# Mutating a minibinder against bacterial ThiH

The target is the bacterial thiamine biosynthesis protein ThiH: MAVTFFDKVLEHEQFDLQQFWSTVTDEMVIKSLNKQSLSDKDFLILLAPKGAGYLENMAQKAHKLTIQNFGKVIFLYTPMYLSNYCVNRCAYCGFNVENKFLRKTLTLEEVEMEAQVISETGLKHILVLTGESRTHANLQYLLECGQILKKYFTSITIEIYPMETEEYKELVKAGVDSITIYQETYNRTRYDAVHLSGPKKDYGFRLEAAERAGNAGMRSINIGALLGLSDWRADAFLTGLHAKYLQDNFPGVEIGISLPRLRPHKGSFQPVSISEDRDLVQTMLAFRLFLPRVGITISTRESAQFRDNLMKLGVTKMSAGSSTEVGGHSQDNKSDGQFEISDNRSVAEVRAAILNKGYQPVLKDWQYL

The starting binder is: DDDEEDEEDEEEFKKHGIGHGQLARFIAKRAKKHPDYSDEELAEIVRRAFLVDDDEEELLERLKRYVKRRLKKLRR

All the structures and mutation effects below are computed predictions, not measurements.

## 1. Ala49Gly

The complex with the binder bearing Ala49Gly is predicted to be tighter than with the starting design. In the binder's third helix, Ala49 packs against target Glu11 and makes a backbone hydrogen bond to target His12. Glycine gives up the packing but keeps the bond.

Elsewhere, binder Arg25 gains a hydrogen bond to target Gln14, binder Lys29 a salt bridge with target Glu13, and binder Arg30 packing against target Glu11. Removing the methyl group may let the binder settle closer. This design becomes the current lead.

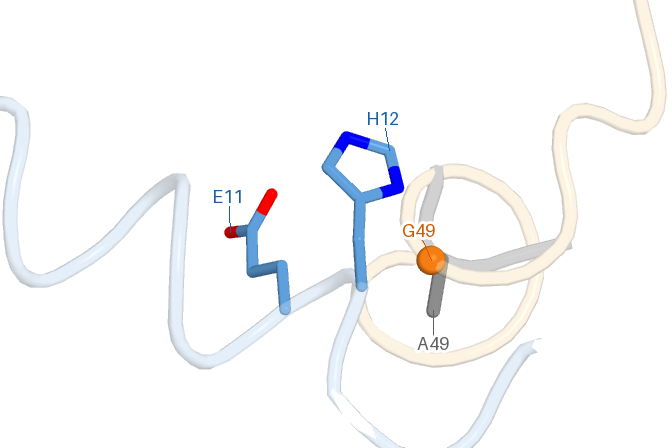
Ala49Gly beside target Glu11 and His12, with the old side chain in gray, the new one in orange and target residues in blue. Only one of the repeated predictions is pictured each time, with dashes for its possible hydrogen bonds; the text counts only contacts that most of the models share.

## 2. Gln22Asn

In the presence of Gln22Asn, predicted binding appears enhanced. Gln22, in the binder's second helix, packs against the target's Gln14 and Asp16 and hydrogen bonds to its Gln19 and Asp16 backbone. The shorter asparagine retains only the Gln14 packing. Binder Arg30 also loses its packing on target Glu11, as does binder Leu51 on target Leu44.

These losses don't explain the gain, though a shorter amide might fit more easily against this target loop. Asn22 joins Gly49 in the current lead.

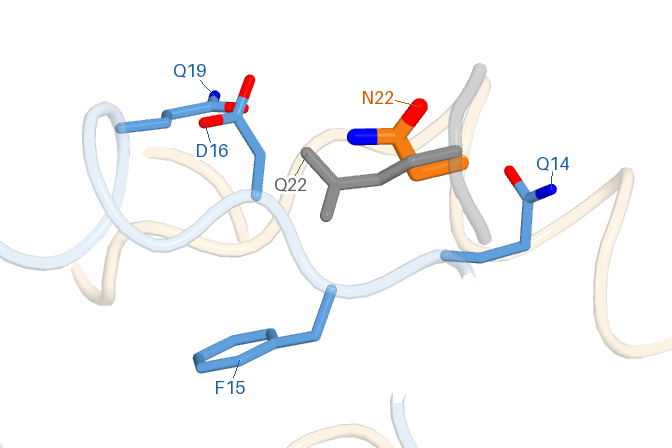
Gln22Asn with target Gln14, Phe15, Asp16 and Gln19.

## 3. Asn22Val and Phe50Tyr

So here's the deal with the Asn22Val and Phe50Tyr variant: it is predicted to bind far worse than the current lead. Valine still packs on target Gln14 but has no polar group to offer. In the binder's third helix, Phe50 rests against the target's Gln14 and Phe15, whereas tyrosine keeps only Phe15.

Binder Arg25 loses its hydrogen bond to target Gln14, and binder Phe26 and Lys29 come away from target Glu13. The added hydroxyl may be awkward to bury, but either mutation could be responsible. Neither is kept.

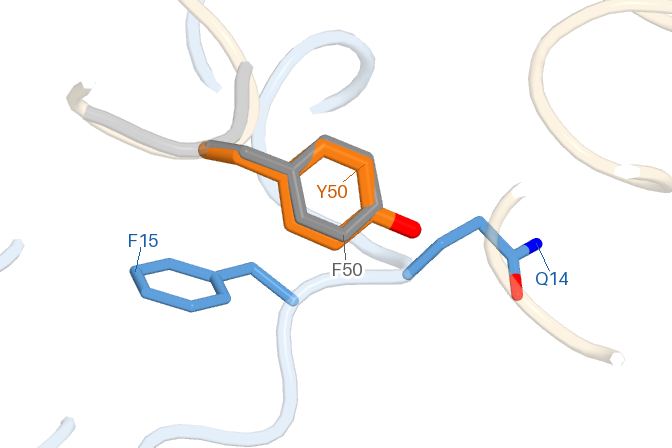
Phe50Tyr with target Gln14 and Phe15.

## 4. His16Gln and Gly49Val

Per the model, His16Gln with Gly49Val probably impairs recognition of the target severely. No reliable pose emerges, so there are no new contacts to read. His16, in the binder's first helix, only grazes the target's Phe20 and Thr23, while Gly49 holds the backbone bond to target His12.

A branched side chain at that close approach is my suspect, although the pair doesn't isolate it. The current lead stands.

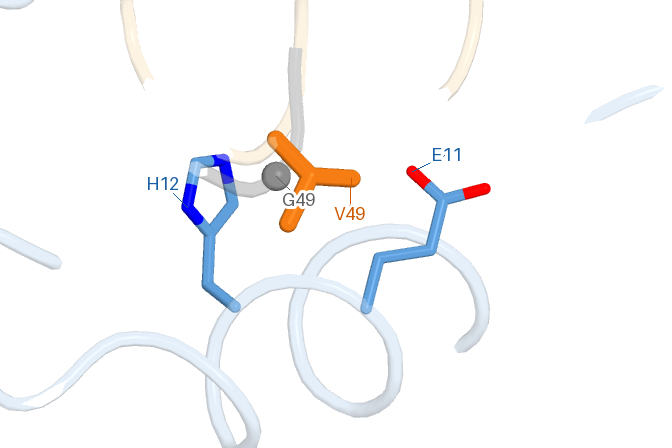
Gly49Val with target Glu11 and His12.

## 5. Glu56Tyr

If I had to sum up the prediction for Glu56Tyr in a couple of words, it'd be much worse. Glu56 sits in a binder loop, where it packs against target Lys41 and forms a salt bridge with it. With tyrosine, the binder can't be placed with any certainty.

A bulky neutral ring cannot replace the carboxylate's negative charge, which suggests that the charge pairing matters. Glu56 stays.

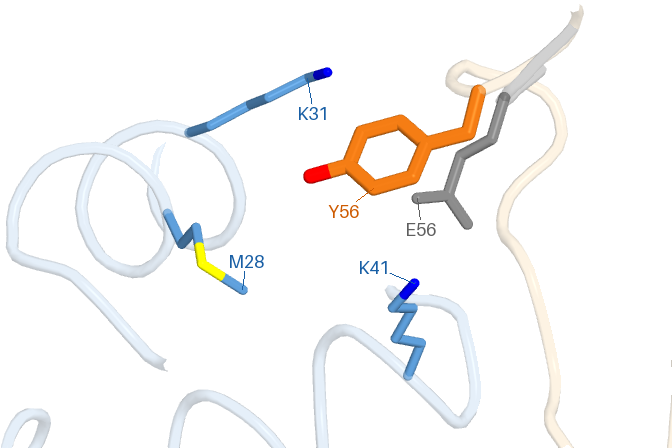
Glu56Tyr, laid onto the earlier design's pose, with target Met28, Lys31 and Lys41.

## 6. Arg30Phe

The complex with the binder bearing Arg30Phe is predicted to be far looser than with the current lead. From the binder's second helix, Arg30 hydrogen bonds to the backbone of target Leu10. Phenylalanine cannot make that bond and packs on target Glu11 instead.

Meanwhile, binder Phe26 and Lys29 lose their packing on target Glu13, and binder Arg48 loses its packing on target Glu11. This acidic stretch seems better suited to a positively charged hydrogen bond donor, so Arg30 remains.

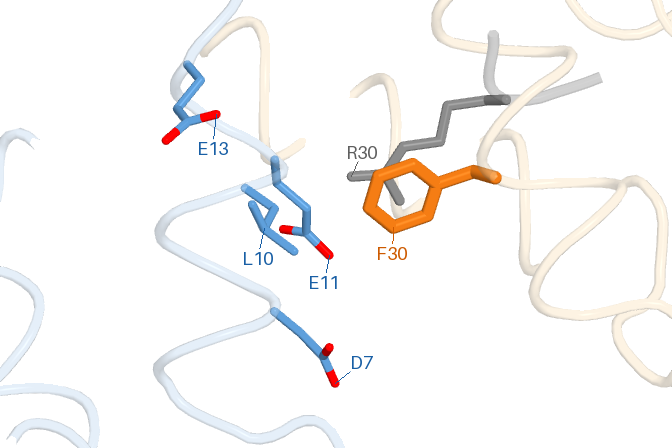
Arg30Phe with target Asp7, Leu10, Glu11 and Glu13.

## 7. Gly49Ser

In the presence of Gly49Ser, predicted binding appears sharply diminished. Where glycine makes its backbone bond to target His12, serine leaves the binder without a dependable pose.

Serine is only a little larger than alanine, which already trails glycine. I infer that there is very little room here, even for a small polar group. Gly49 is retained.

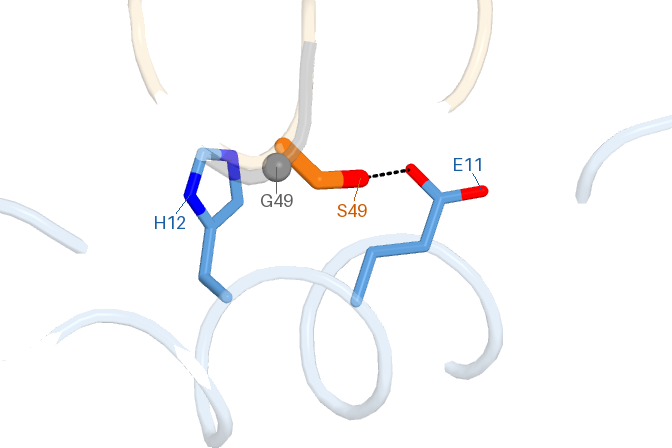
Gly49Ser with target Glu11 and His12.

## 8. Lys15Gln

So here's the deal with the Lys15Gln variant: it is expected to bind about as well as the current lead. Lysine and glutamine both just brush target Thr23 from the binder's first helix. The positive charge apparently contributes little at this edge of the interface. The mutation isn't carried forward.

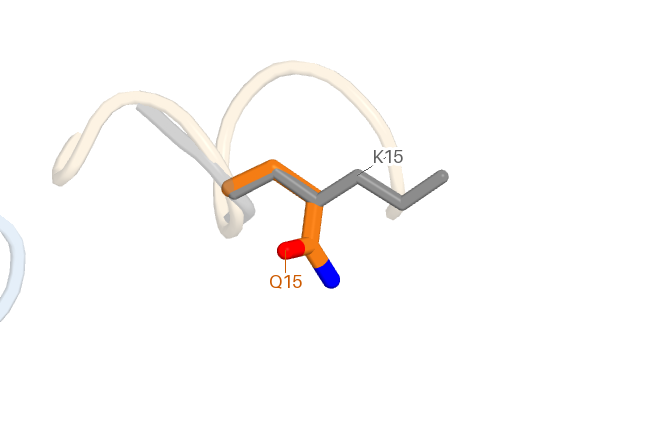
Lys15Gln, with no target residue near enough to be drawn.

## 9. Gly49Phe and Leu51Ile

Per the model, Gly49Phe with Leu51Ile probably does major damage to target recognition, and the pose becomes uncertain. In the current lead, binder loop residue Leu51 nestles against the target's His12, Phe15, Lys41 and Phe237, with a backbone hydrogen bond to Lys41.

Isoleucine branches closer to the backbone and might fit differently. However, a large ring at position 49, where even serine fares badly, could account for the result alone. Both mutations are dropped.

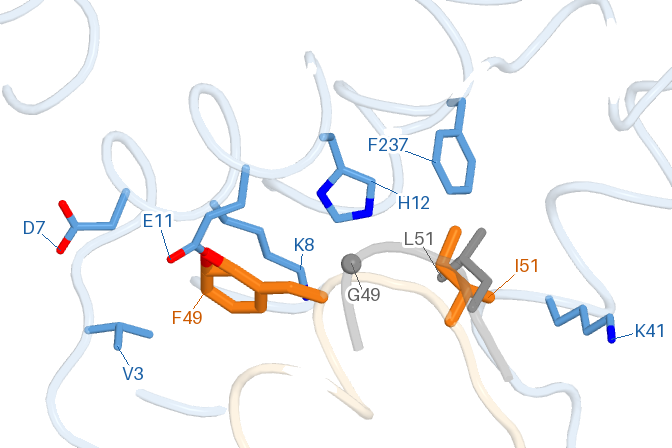
Leu51Ile and Gly49Phe with target Val3, Asp7, Lys8, Glu11, His12, Lys41 and Phe237.

## 10. Asn22Arg and Leu51Phe

If I had to sum up the prediction for Asn22Arg with Leu51Phe, it'd be far worse. Arg22 keeps the packing on target Gln14 and adds packing and a salt bridge with target Asp16. Phe51 still touches the target's His12, Phe15 and Phe237 and reaches its Asp40 and Leu241, but loses both the packing and the backbone bond with its Lys41. The hydrogen bond from binder Arg25 to target Gln14 also goes.

The larger side chains may gain contacts at the cost of overall fit, though I can't divide the blame between them. The current lead is unchanged.

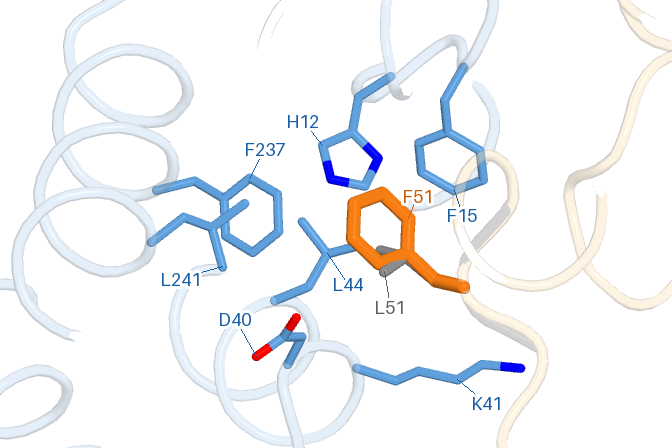
Leu51Phe with target His12, Phe15, Asp40, Lys41, Leu44, Phe237 and Leu241.

## 11. Gly49Pro

The complex with the binder bearing Gly49Pro is predicted to be much looser than with the current lead, and no trustworthy pose is found. Proline adds bulk, lacks a backbone NH and tends to distort helices. Any of these could disturb the close approach that lets glycine bond to target His12. Glycine stays.

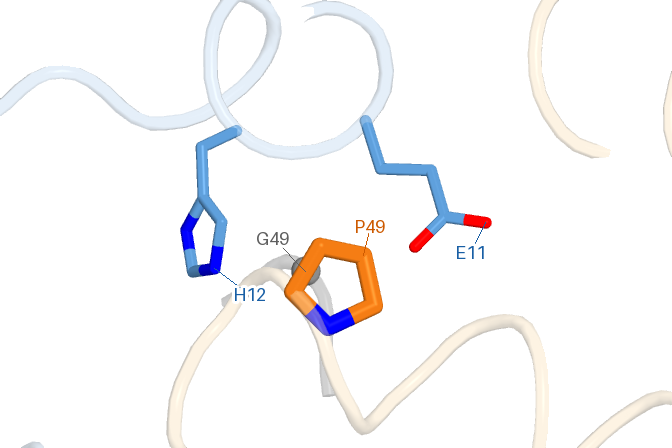
Gly49Pro with target Glu11 and His12.

## 12. Gly19Asn and His34Tyr

In the presence of Gly19Asn and His34Tyr, predicted binding appears enhanced. Both lie in binder loops. Gly19 hardly reaches target Gln19, whereas asparagine's amide hydrogen bonds to it. Neither histidine nor tyrosine at position 34 makes a consistent target contact.

Binder Arg30 gains a salt bridge with target Glu13, while binder Leu51 loses its packing on target Lys41. Asn19 offers the more direct explanation, but its effect isn't isolated. Both mutations enter the current lead.

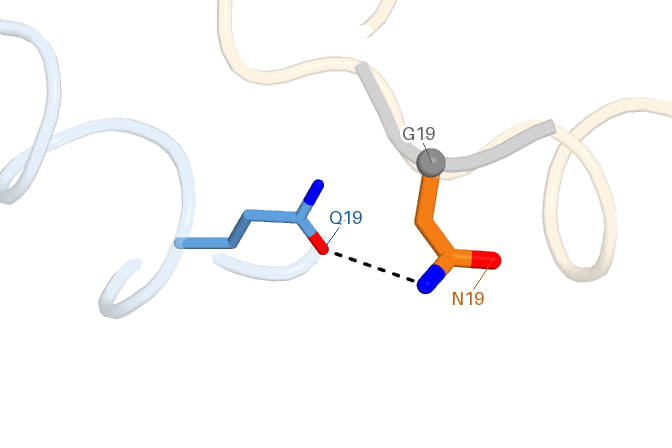
Gly19Asn with target Gln19.

## 13. Phe50Leu

So here's the deal with the Phe50Leu variant: it is predicted to bind far worse than the current lead. Phenylalanine packs against the target's Gln14 and Phe15, and with leucine no convincing pose remains. Leucine is hydrophobic too, so the ring's size and flat shape probably matter. Phe50 is kept.

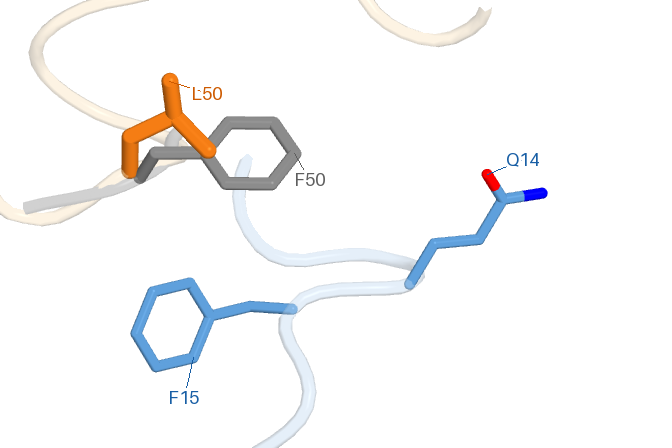
Phe50Leu with target Gln14 and Phe15.

## What ThiH wants from a binder

The best design overall is design 12, carrying Gly19Asn, Gln22Asn, His34Tyr and Ala49Gly. Its modelled interface is confident, and it is predicted to bind far better than the starting design.

Its sequence is: DDDEEDEEDEEEFKKHGINHGNLARFIAKRAKKYPDYSDEELAEIVRRGFLVDDDEEELLERLKRYVKRRLKKLRR

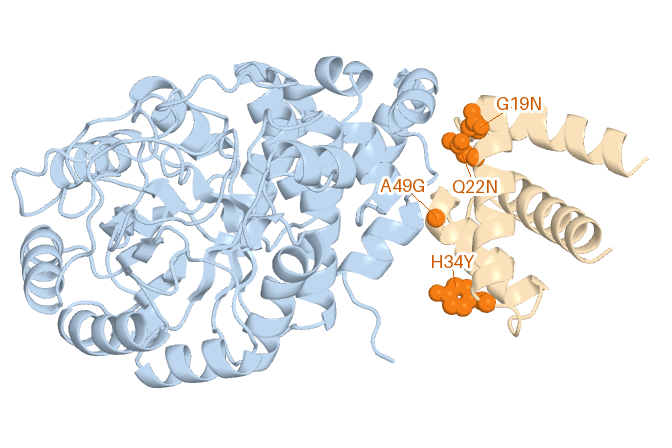
The whole final complex, with the target in pale blue, the binder in pale orange and side chains that differ from the start as orange spheres.

At the core, the predictions favor glycine at binder position 49, bonding through its backbone to target His12. Next come Phe50 against the target's Gln14 and Phe15, and Leu51 against its His12, Phe15 and Phe237, although alternatives to Leu51 appear only in paired mutations. Binder Phe26 covers the target's Glu11, Glu13 and Gln14.

Around that core, they favor complementary charges and short amides. Binder Arg30 pairs with target Glu13 and bonds to the target's Leu10 backbone, binder Arg48 pairs with target Glu11, and binder Glu56 with target Lys41. Binder Asn22 bonds to the backbone of target Gln14, binder Asn19 to target Gln19, and binder Asp53 to target Ser39.

The predictions disfavor any side chain tried at position 49, leucine at 50, and aromatic rings in place of the charges at 30 and 56. They also caution against judging a mutation by added contacts alone, since trimming positions 22 and 49 improves predicted binding even as those residues give up contacts.